# Reading a minibinder interface on RecX, mutant by mutant

The starting design is a helical minibinder of 71 residues, modelled against the regulatory protein RecX from Cytophagales. The target sequence may represent only one domain of the protein.

Target: MKSFLLKAAQFCVYQERTQQEVRDKLYSWGASTDEVEEVIAYLITENYLNESRFAKQFAGGKFRVKRWGRRKIRYELKGKGLSDRCIEEGMAEIPDDDYQEVILELIDKQREKLKSETNPLVRQKKMVDHLVNKGFEPDLVLDLIKKGRP

Starting binder: MKLTFEELMAIAKPLVEQALKEGNREAFEEIQAKFLEYMMENGFSKEERDEYRELIQEYAAKLDEKEEEKE

Structure prediction before any mutation:
């Protein structure tokens, strides 16, 4: 008998996984639907697989490394099949103060990059569009552009 | 006689660190699998399994970074 349990546990121990990723892997190894569900239940019970933990690591990592805003992180997590509850638990790993500081840093970089643009309304629109494309909330971006650093 | 978690980690850490230094993914995966199998057969606590997972994931991330740098 193939040991799907060990292989799946190893897959999860190497890196955090979503349930869908583990299902796909088990099917690729030839597991039946019944075997897949048995293995998934085991992995969850033994804490090898935890979508809240996945969401926390994903959100923290994408924010710190890629400087993604919350809207983009939520969108990507939703696309991976995570529940809204898991997604919001993951978003809680991003401290509000850190989040605002990253926006301010990106605004500063955009101001420098756009200093040759003489029209202030065009400059602001380009800055806002850049940050919104990274997933930052438009209202918060506009507020921080106006207030500047506290 | 069952190894304690502390004894198991004292054996596993140097082995996975050496595999990381050598960039040897095959050795890393073999070592990780053998230690995981031991833990699954011998009933370690949830906290001990969590600590092991976190350690392996830290080293796996470093190994993946070394592989990307070579390419």
């Amino acid at each position: 008998m193939k040991s799907f349990l060990l292989k799946a546990a190893q897959f999860c121990v190497y890196q955090e996984r979503t349930q869908q990723e583990v299902r796909d892997k088990l099917y690729s190894w030839g597991a039946s639907t019944d075997e897949v569900e048995e293995v998934i239940a085991y992995l969850i019970t033994e804490n090898y697989l935890n979508e809240s933990r996945f969401a926390k690591q994903f959100a923290g990592g994408k924010f710190r490394v890629k400087r993604w805003g919350r809207r983009k992180i939520r969108y990507e997590l939703k696309g991976k099949g995570l529940s809204d509850r898991c997604i919001e638990e993951g978003m809680a790993e991003i401290p509000d103060d850190d989040y605002q500081e990253v926006i301010l840093e990106l605004i500063d970089k955009q101001r420098e990059k756009l200093k040759s643009e003489t029209n202030p309304l065009v400059r602001q629109k380009k800055m806002v569009d850049h940050l919104v494309n990274k997933g930052f909330e438009p209202d918060l971006v506009l507020d921080l552009i106006k207030k500047g650093r506290p | 006689m069952k190894l304690t978690f502390e004894e198991l980690m004292a054996i596993a850490k140097p082995l996975v660190e050496q595999a990381l230094k050598e960039g040897n993914r095959e050795a890393f995966e073999e070592i990780q699998a053998k230690f995981l199998e031991y833990m699954m057969e011998n009933g370690f606590s949830k906290e001990e399994r969590d600590e092991y997972r976190e350690l392996i994931q830290e080293y796996a991330a470093k190994l993946d970074e070394k592989e990307e740098e070579k390419e």

The binder meets RecX with its second and third helices. Binder Leu36 and Met40 cover a largely nonpolar patch around target Leu6, Ala9, Tyr42 and Tyr48, while binder Tyr52 and Ile56 lie against target Val13. Binder Arg25, Phe28, Ala60 and Asp64 surround target Tyr14. Polar residues on helix 3 reach target Glu16, Glu46 and Asn47.

All structures and binding effects here are computed rather than measured, and they may be mistaken. Each mutant is made from, and compared with, the best design so far, called the reference. Mutations are always in the binder.

## 1. Lys46Ile

Binder Lys46, on helix 3, rests against target Asn47. The Lys46Ile variant is predicted to engage the target more strongly than the starting design, and it becomes the reference.

Ile46 only grazes Asn47, and a backbone hydrogen bond between binder Glu29 and target Gln10 disappears. These contacts do not explain the gain.

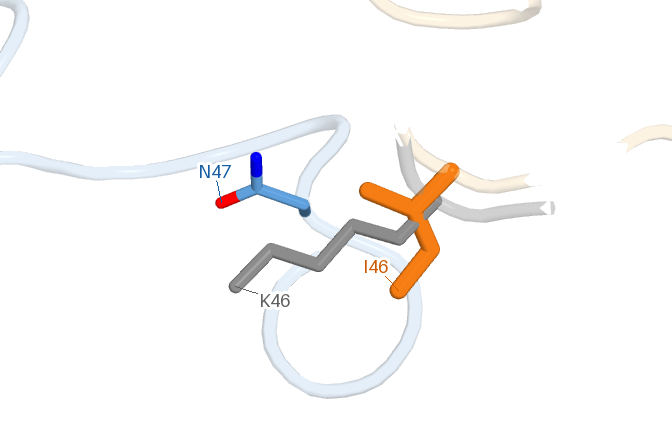
Lys46Ile beside target Asn47, with the old side chain in gray, the new one in orange and target residues in blue. In every panel, a dashed line is a polar contact in that particular model; a bond that most other predictions lack is treated as absent in the text.

## 2. Arg49Ala

Binder Arg49, on helix 3, forms a salt bridge with target Glu46 and a hydrogen bond to its backbone. The prediction classes Arg49Ala as strongly affinity-reducing, so it is not kept.

The mutant has no reliable modelled position on RecX. Alanine is probably too small to maintain contact here, which does not mean that the positive charge itself is required.

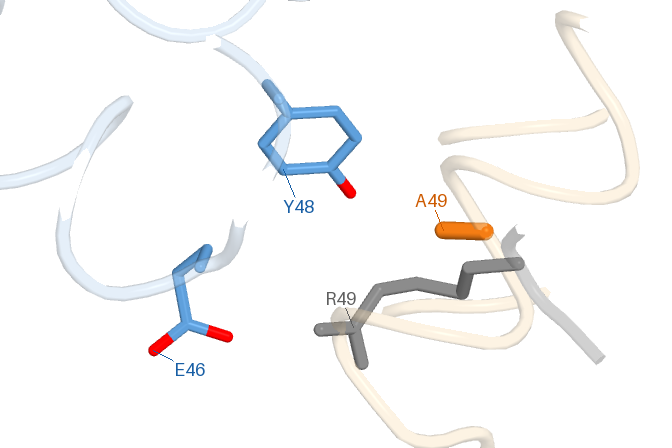
Arg49Ala overlaid on the reference pose, with target Glu46 and Tyr48.

## 3. Ala60Phe

Binder Ala60, on helix 3, sits against the ring of target Tyr14. The Ala60Phe variant is expected to bind far more weakly than the reference and is dropped.

Phe60 still touches Tyr14, but binder Arg25 and Asp64 both lose their hydrogen bonds to it. New contacts on helix 2 do not compensate. The added ring probably crowds the tyrosine away from its polar partners.

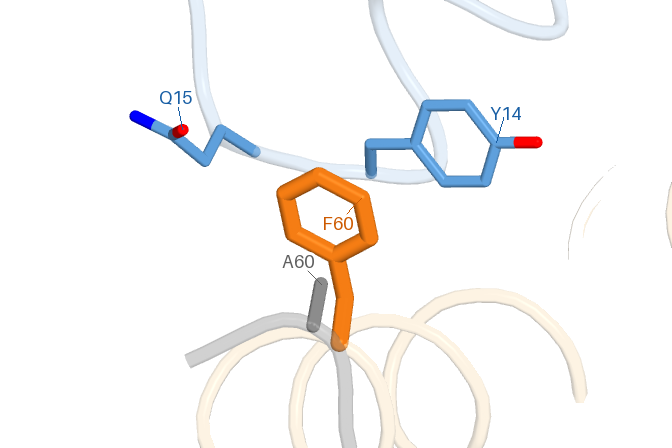
Ala60Phe with target Tyr14 and Gln15.

## 4. Ile56Ala

Binder Ile56, on helix 3, makes a hydrophobic contact with target Val13. The Ile56Ala variant is modelled as engaging the target less strongly than the reference, which stays in place.

Ala56 hardly reaches Val13. Binder Ala33 also loses touch with target Gln10, and binder Gln57 with target Tyr14. Shortening the side chain likely leaves a gap over the valine and loosens the surrounding fit.

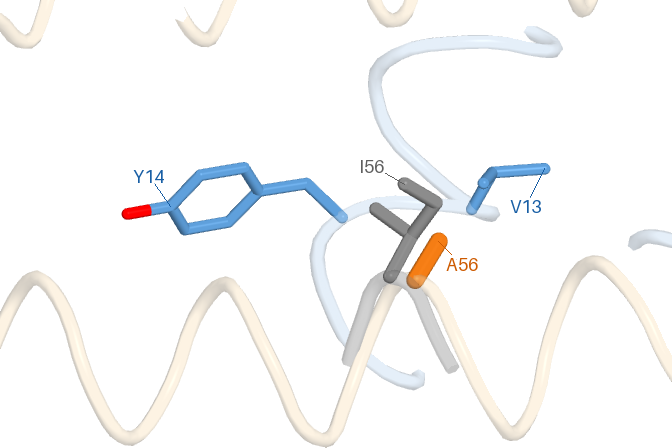
Ile56Ala with target Val13 and Tyr14.

## 5. Leu36Tyr/Met40Phe

On helix 2, binder Leu36 touches target Leu6, Ala9, Gln10, Val13 and Tyr48, while binder Met40 touches Leu6, Ala9 and Tyr42. The pair is predicted to be strongly affinity-reducing and is not carried forward.

Tyr36 keeps the leucine's neighbours and adds a hydrogen bond to Tyr48. Phe40 contacts target Leu5 and Leu6 but gives up Ala9 and Tyr42. Rigid rings may fit this patch less well than aliphatic chains, though neither mutation can be blamed individually.

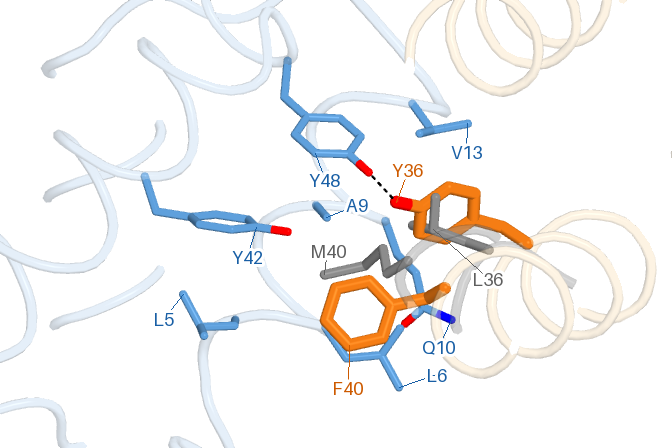
Leu36Tyr/Met40Phe with target Leu5, Leu6, Ala9, Gln10, Val13, Tyr42 and Tyr48.

## 6. Tyr52Asp/Asp64Ser

On helix 3, binder Tyr52 leans on target Val13, and binder Asp64 touches and hydrogen-bonds to target Tyr14. This variant will presumably show much weaker predicted binding than the reference, so it is set aside.

No dependable pose emerges. Aspartate puts a charge beside a nonpolar valine, and serine may be too short to reach Tyr14. Either change, or both, could be responsible.

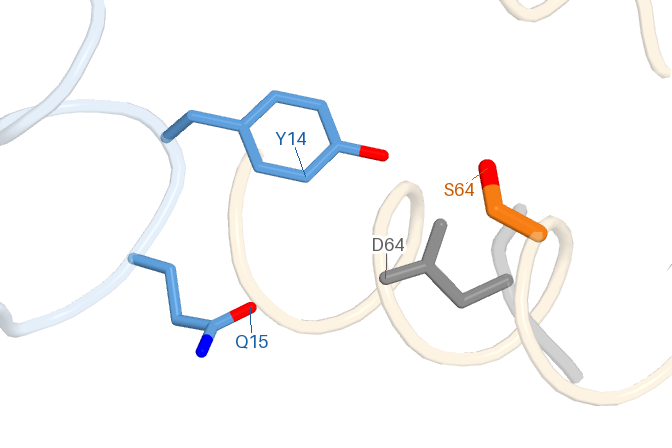
The Asp64Ser mutation overlaid on the reference pose, with target Tyr14 and Gln15.

## 7. Arg25Thr

Binder Arg25, on helix 2, hydrogen-bonds to target Tyr14. The Arg25Thr variant is predicted to engage the target far less strongly than the reference and is discarded.

Its placement on RecX is uncertain. Threonine can form hydrogen bonds, but its short, branched side chain probably cannot span the distance to Tyr14.

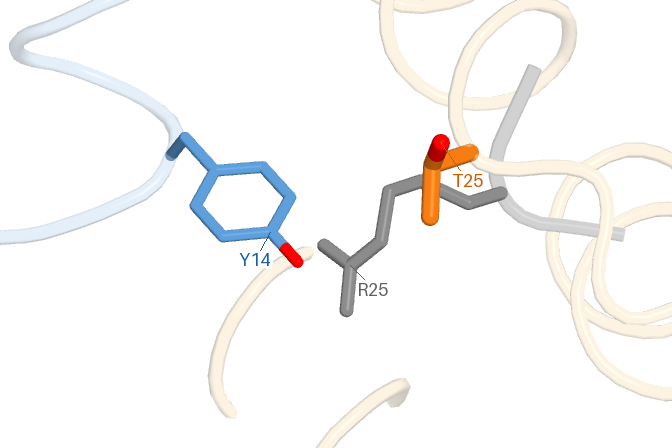
Arg25Thr overlaid on the reference pose, with target Tyr14.

## 8. Asp64Tyr

Binder Asp64 lies against target Tyr14, where its carboxylate can accept a hydrogen bond from the hydroxyl. Asp64Tyr is classed as strongly affinity-reducing in the prediction, and the reference stands.

The model cannot settle on a binding arrangement. Although tyrosine has a polar tip, its bulky ring likely cannot put that tip where the carboxylate sits.

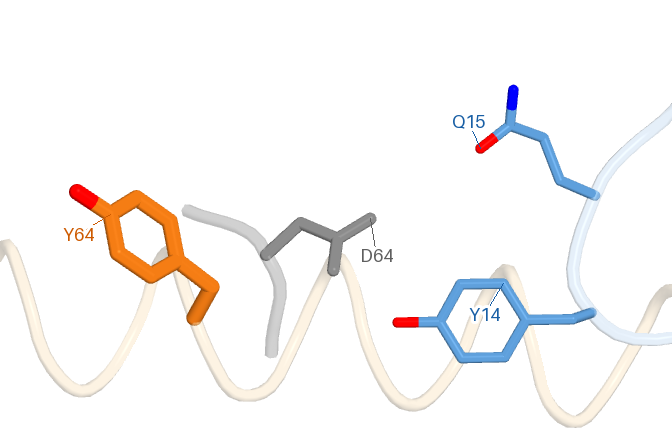
Asp64Tyr overlaid on the reference pose, with target Tyr14 and Gln15.

## 9. Glu29Lys

In the reference, binder Glu29 on helix 2 rests against target Tyr14. The Glu29Lys variant is expected to show much weaker binding than the reference and is not adopted.

No trustworthy complex is predicted. Glu29 has no salt bridge with the target to lose, so the cause is unclear. One possibility is that a new positive charge, a helical turn from binder Arg25, disturbs the arrangement around Tyr14.

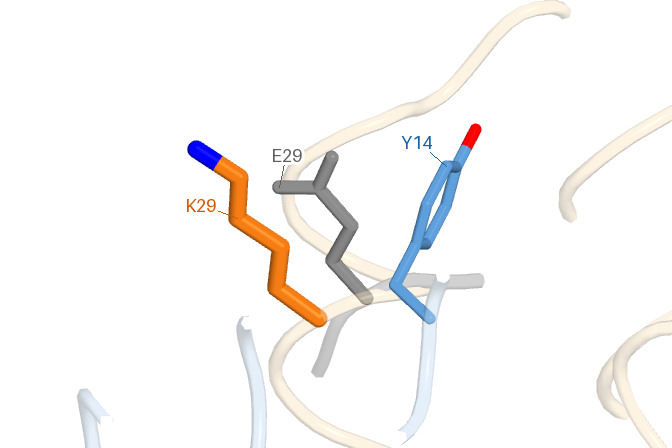
Glu29Lys overlaid on the reference pose, with target Tyr14.

## 10. Gln57Thr

Binder Gln57, on helix 3, hydrogen-bonds to target Glu16 and to the backbone of target Cys12 and Val13. It also nestles against target Val13 through Glu16. The Gln57Thr variant is computed to engage the target far less strongly than the reference and is rejected.

The pose becomes unreliable. Glutamine's amide can both donate and accept hydrogen bonds at the end of a long arm, and threonine probably cannot reach the same partners.

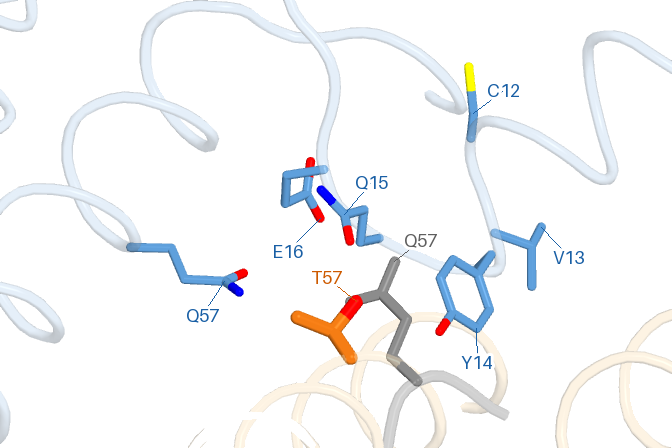
Gln57Thr with target Cys12, Val13, Tyr14, Gln15, Glu16 and the target's own Gln57.

## 11. Gln57Leu

Here leucine replaces binder Gln57, which bonds to target Glu16 and the backbone just before it. The predicted classification is strongly affinity-reducing, and the reference is unchanged.

Again there is no convincing pose. Leucine is close to glutamine in size but cannot hydrogen-bond through its side chain, suggesting that filling the space is not enough.

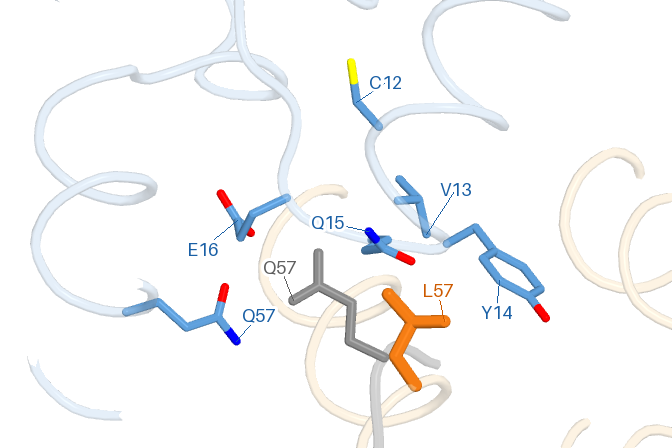
Gln57Leu overlaid on the reference pose, with target Cys12 through Glu16 and target Gln57.

## 12. Asp64Phe

Binder Asp64, the hydrogen-bond partner of target Tyr14 on helix 3, now becomes phenylalanine. The variant is expected to bind more weakly than the reference, so it is left behind.

The binder adopts a different pose, with Phe64 against target Gln10, Phe11, Tyr14 and Trp29. The ring finds aromatic neighbours, but these apparently do not make up for losing the original arrangement and its hydrogen bond.

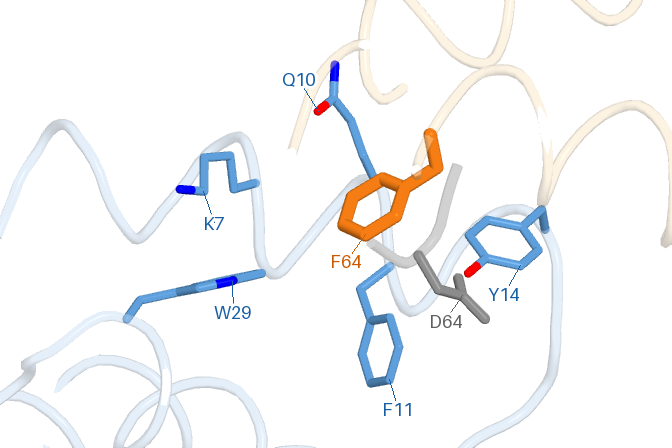
Asp64Phe with the old binder overlaid on the new pose, beside target Lys7, Gln10, Phe11, Tyr14 and Trp29.

## 13. Glu29Ile/Gln32Ser

On helix 2 of the reference, binder Glu29 touches target Tyr14, and binder Gln32 hydrogen-bonds to the backbone of target Gln10. The Glu29Ile/Gln32Ser variant is predicted to engage the target more strongly than the reference. It becomes the new reference, with Lys46Ile retained.

Ile29 lies against Tyr14, Ser32 hydrogen-bonds to Gln10, and binder Ala33 gains a backbone hydrogen bond with Gln10. Isoleucine may suit the aromatic ring better, while the smaller serine may let Gln10 settle closer to the helix. Their separate contributions are unknown.

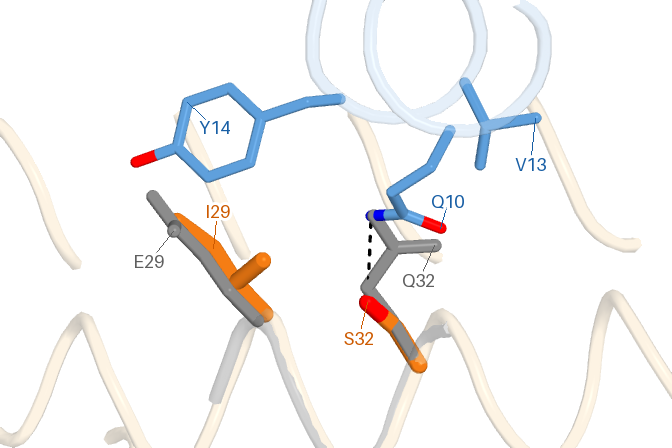
Glu29Ile/Gln32Ser with target Gln10, Val13 and Tyr14.

## 14. Val16Leu

Binder Val16, on helix 1, has no consistent contact with the target. The prediction classes Val16Leu as about affinity-neutral, so it is not taken forward.

Leu16 makes no lasting contact either. A conservative swap away from the interface probably leaves the binding face undisturbed.

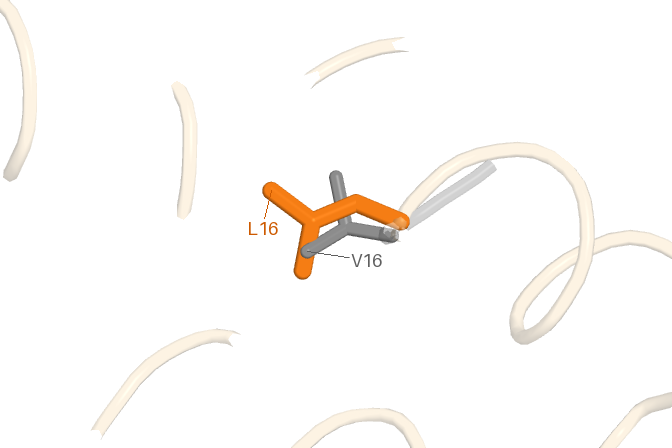
Val16Leu, with no target residue near enough to be drawn.

## 15. Gln57Ala

In the current reference, binder Gln57 bonds to target Glu16 and the backbone of Cys12 and Val13, and touches Tyr14 and Gln15. The Gln57Ala variant is expected to show far weaker binding and is not kept.

It cannot be placed reliably on RecX. Threonine, leucine and alanine differ in shape but all lack the amide, which points to glutamine's hydrogen bonds as the likely requirement.

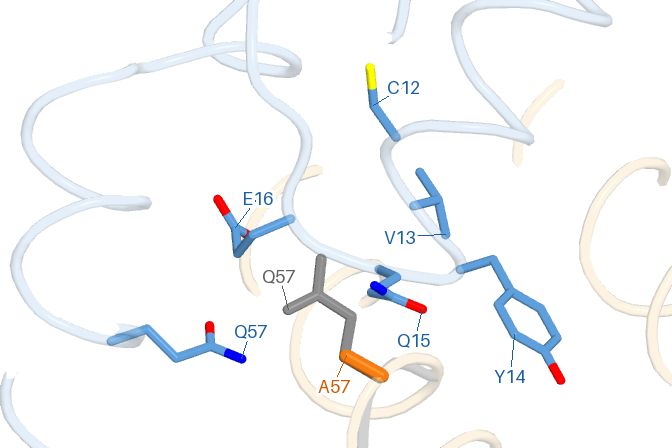
Gln57Ala overlaid on the reference pose, with target Cys12 through Glu16 and target Gln57.

## 16. Arg25Lys/Asp64Glu

Binder Arg25 and Asp64 each hydrogen-bond to target Tyr14, from helices 2 and 3 respectively. The Arg25Lys/Asp64Glu variant is modelled as engaging the target about as strongly as the reference, which is retained.

Glu64 preserves its hydrogen bond, while Lys25 simply rests against Tyr14. Keeping both charges and sufficient reach appears to be enough, even without a hydrogen bond from position 25.

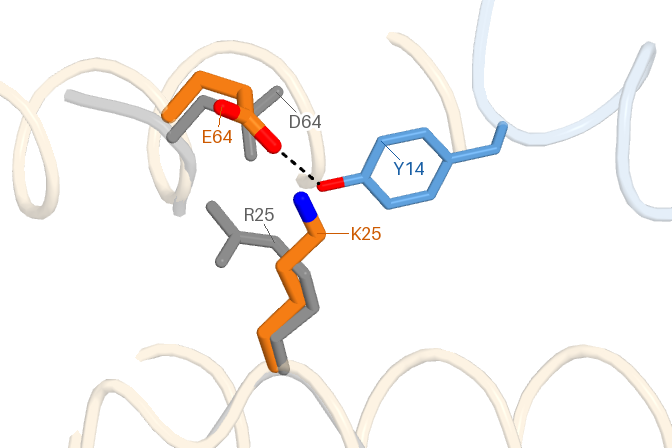
Arg25Lys/Asp64Glu with target Tyr14.

## 17. Glu37Val

Binder Glu37, on helix 2, lies against target Leu6. Glu37Val is predicted to be strongly affinity-reducing and is dropped.

Val37 scarcely meets Leu6. Binder Ala33 loses its hydrogen bond with target Gln10, and binder Arg53 loses its bond to the backbone of target Asn47. Valine is more hydrophobic than glutamate, but it is shorter and less suited to helices, so it may unsettle the wider fit.

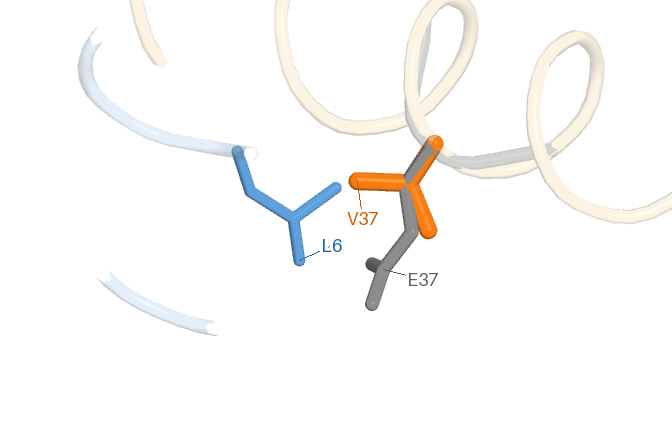
Glu37Val with target Leu6.

## 18. Arg49Asn/Asp50Asn

On helix 3 of the current reference, binder Arg49 forms a salt bridge with target Glu46 and a hydrogen bond to target Tyr48. Binder Asp50 hydrogen-bonds to target Asn47. The variant is expected to show binding on par with the reference, so it is not adopted.

Asn49 touches Tyr48, and Asn50 keeps the bond to Asn47. The salt bridge thus seems dispensable, at least when the neighbouring negative charge is also removed. Unlike alanine, asparagine may be large enough to maintain contact at position 49.

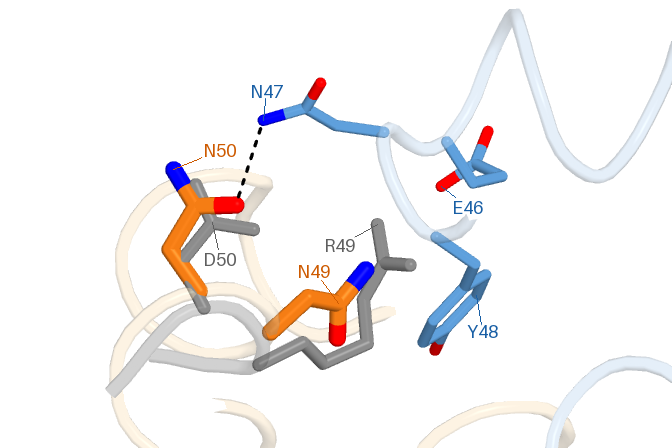
Arg49Asn/Asp50Asn with target Glu46, Asn47 and Tyr48.

## The resulting design

The best design overall is mutant 13, Glu29Ile/Gln32Ser/Lys46Ile relative to the start. It is predicted to bind better than the starting design, and its interface is modelled with confidence.

Final binder: MKLTFEELMAIAKPLVEQALKEGNREAFIEISAKFLEYMMENGFSIEERDEYRELIQEYAAKLDEKEEEKE

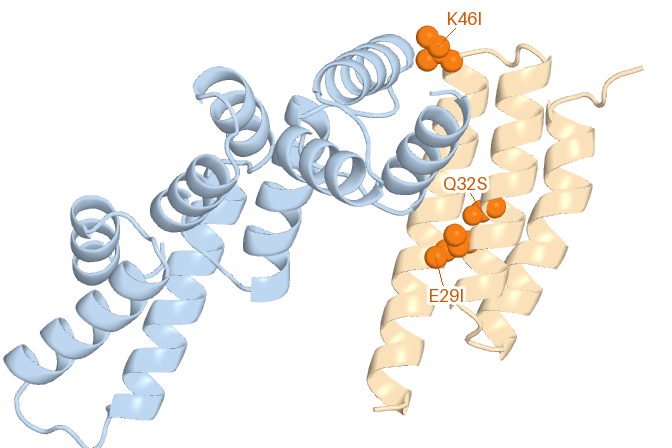
The whole final complex, with the target in pale blue, the binder in pale orange and side chains that differ from the start as orange spheres.

## What RecX asks of a binder

The predictions favor a close fit around target Val13 and Tyr14. Binder position 57 does best as glutamine, bonding to target Glu16 and the nearby backbone. Around Tyr14, they favor a long basic residue at binder position 25, a small one at 60 and an acidic one at 64. Isoleucine at 29 with serine at 32 is favored as a pair, facing target Tyr14 and Gln10.

The models also favor hydrophobic bulk at binder position 56 over target Val13, and the reach of Glu37 toward target Leu6. Binder Leu36, Met40 and Tyr52 are best retained, though the evidence comes only from double mutants. Near target Glu46 through Tyr48, binder positions 49 and 50 tolerate a pair of neutral amides, and isoleucine is preferred to lysine at 46 for reasons that remain unclear.

The changes the predictions disfavor are aromatic rings at binder positions 60 or 64, or at 36 and 40 together, lysine at 29, and the short replacements tried at 25, 37, 49 (alanine) and 56. They also argue against giving up the amide at 57.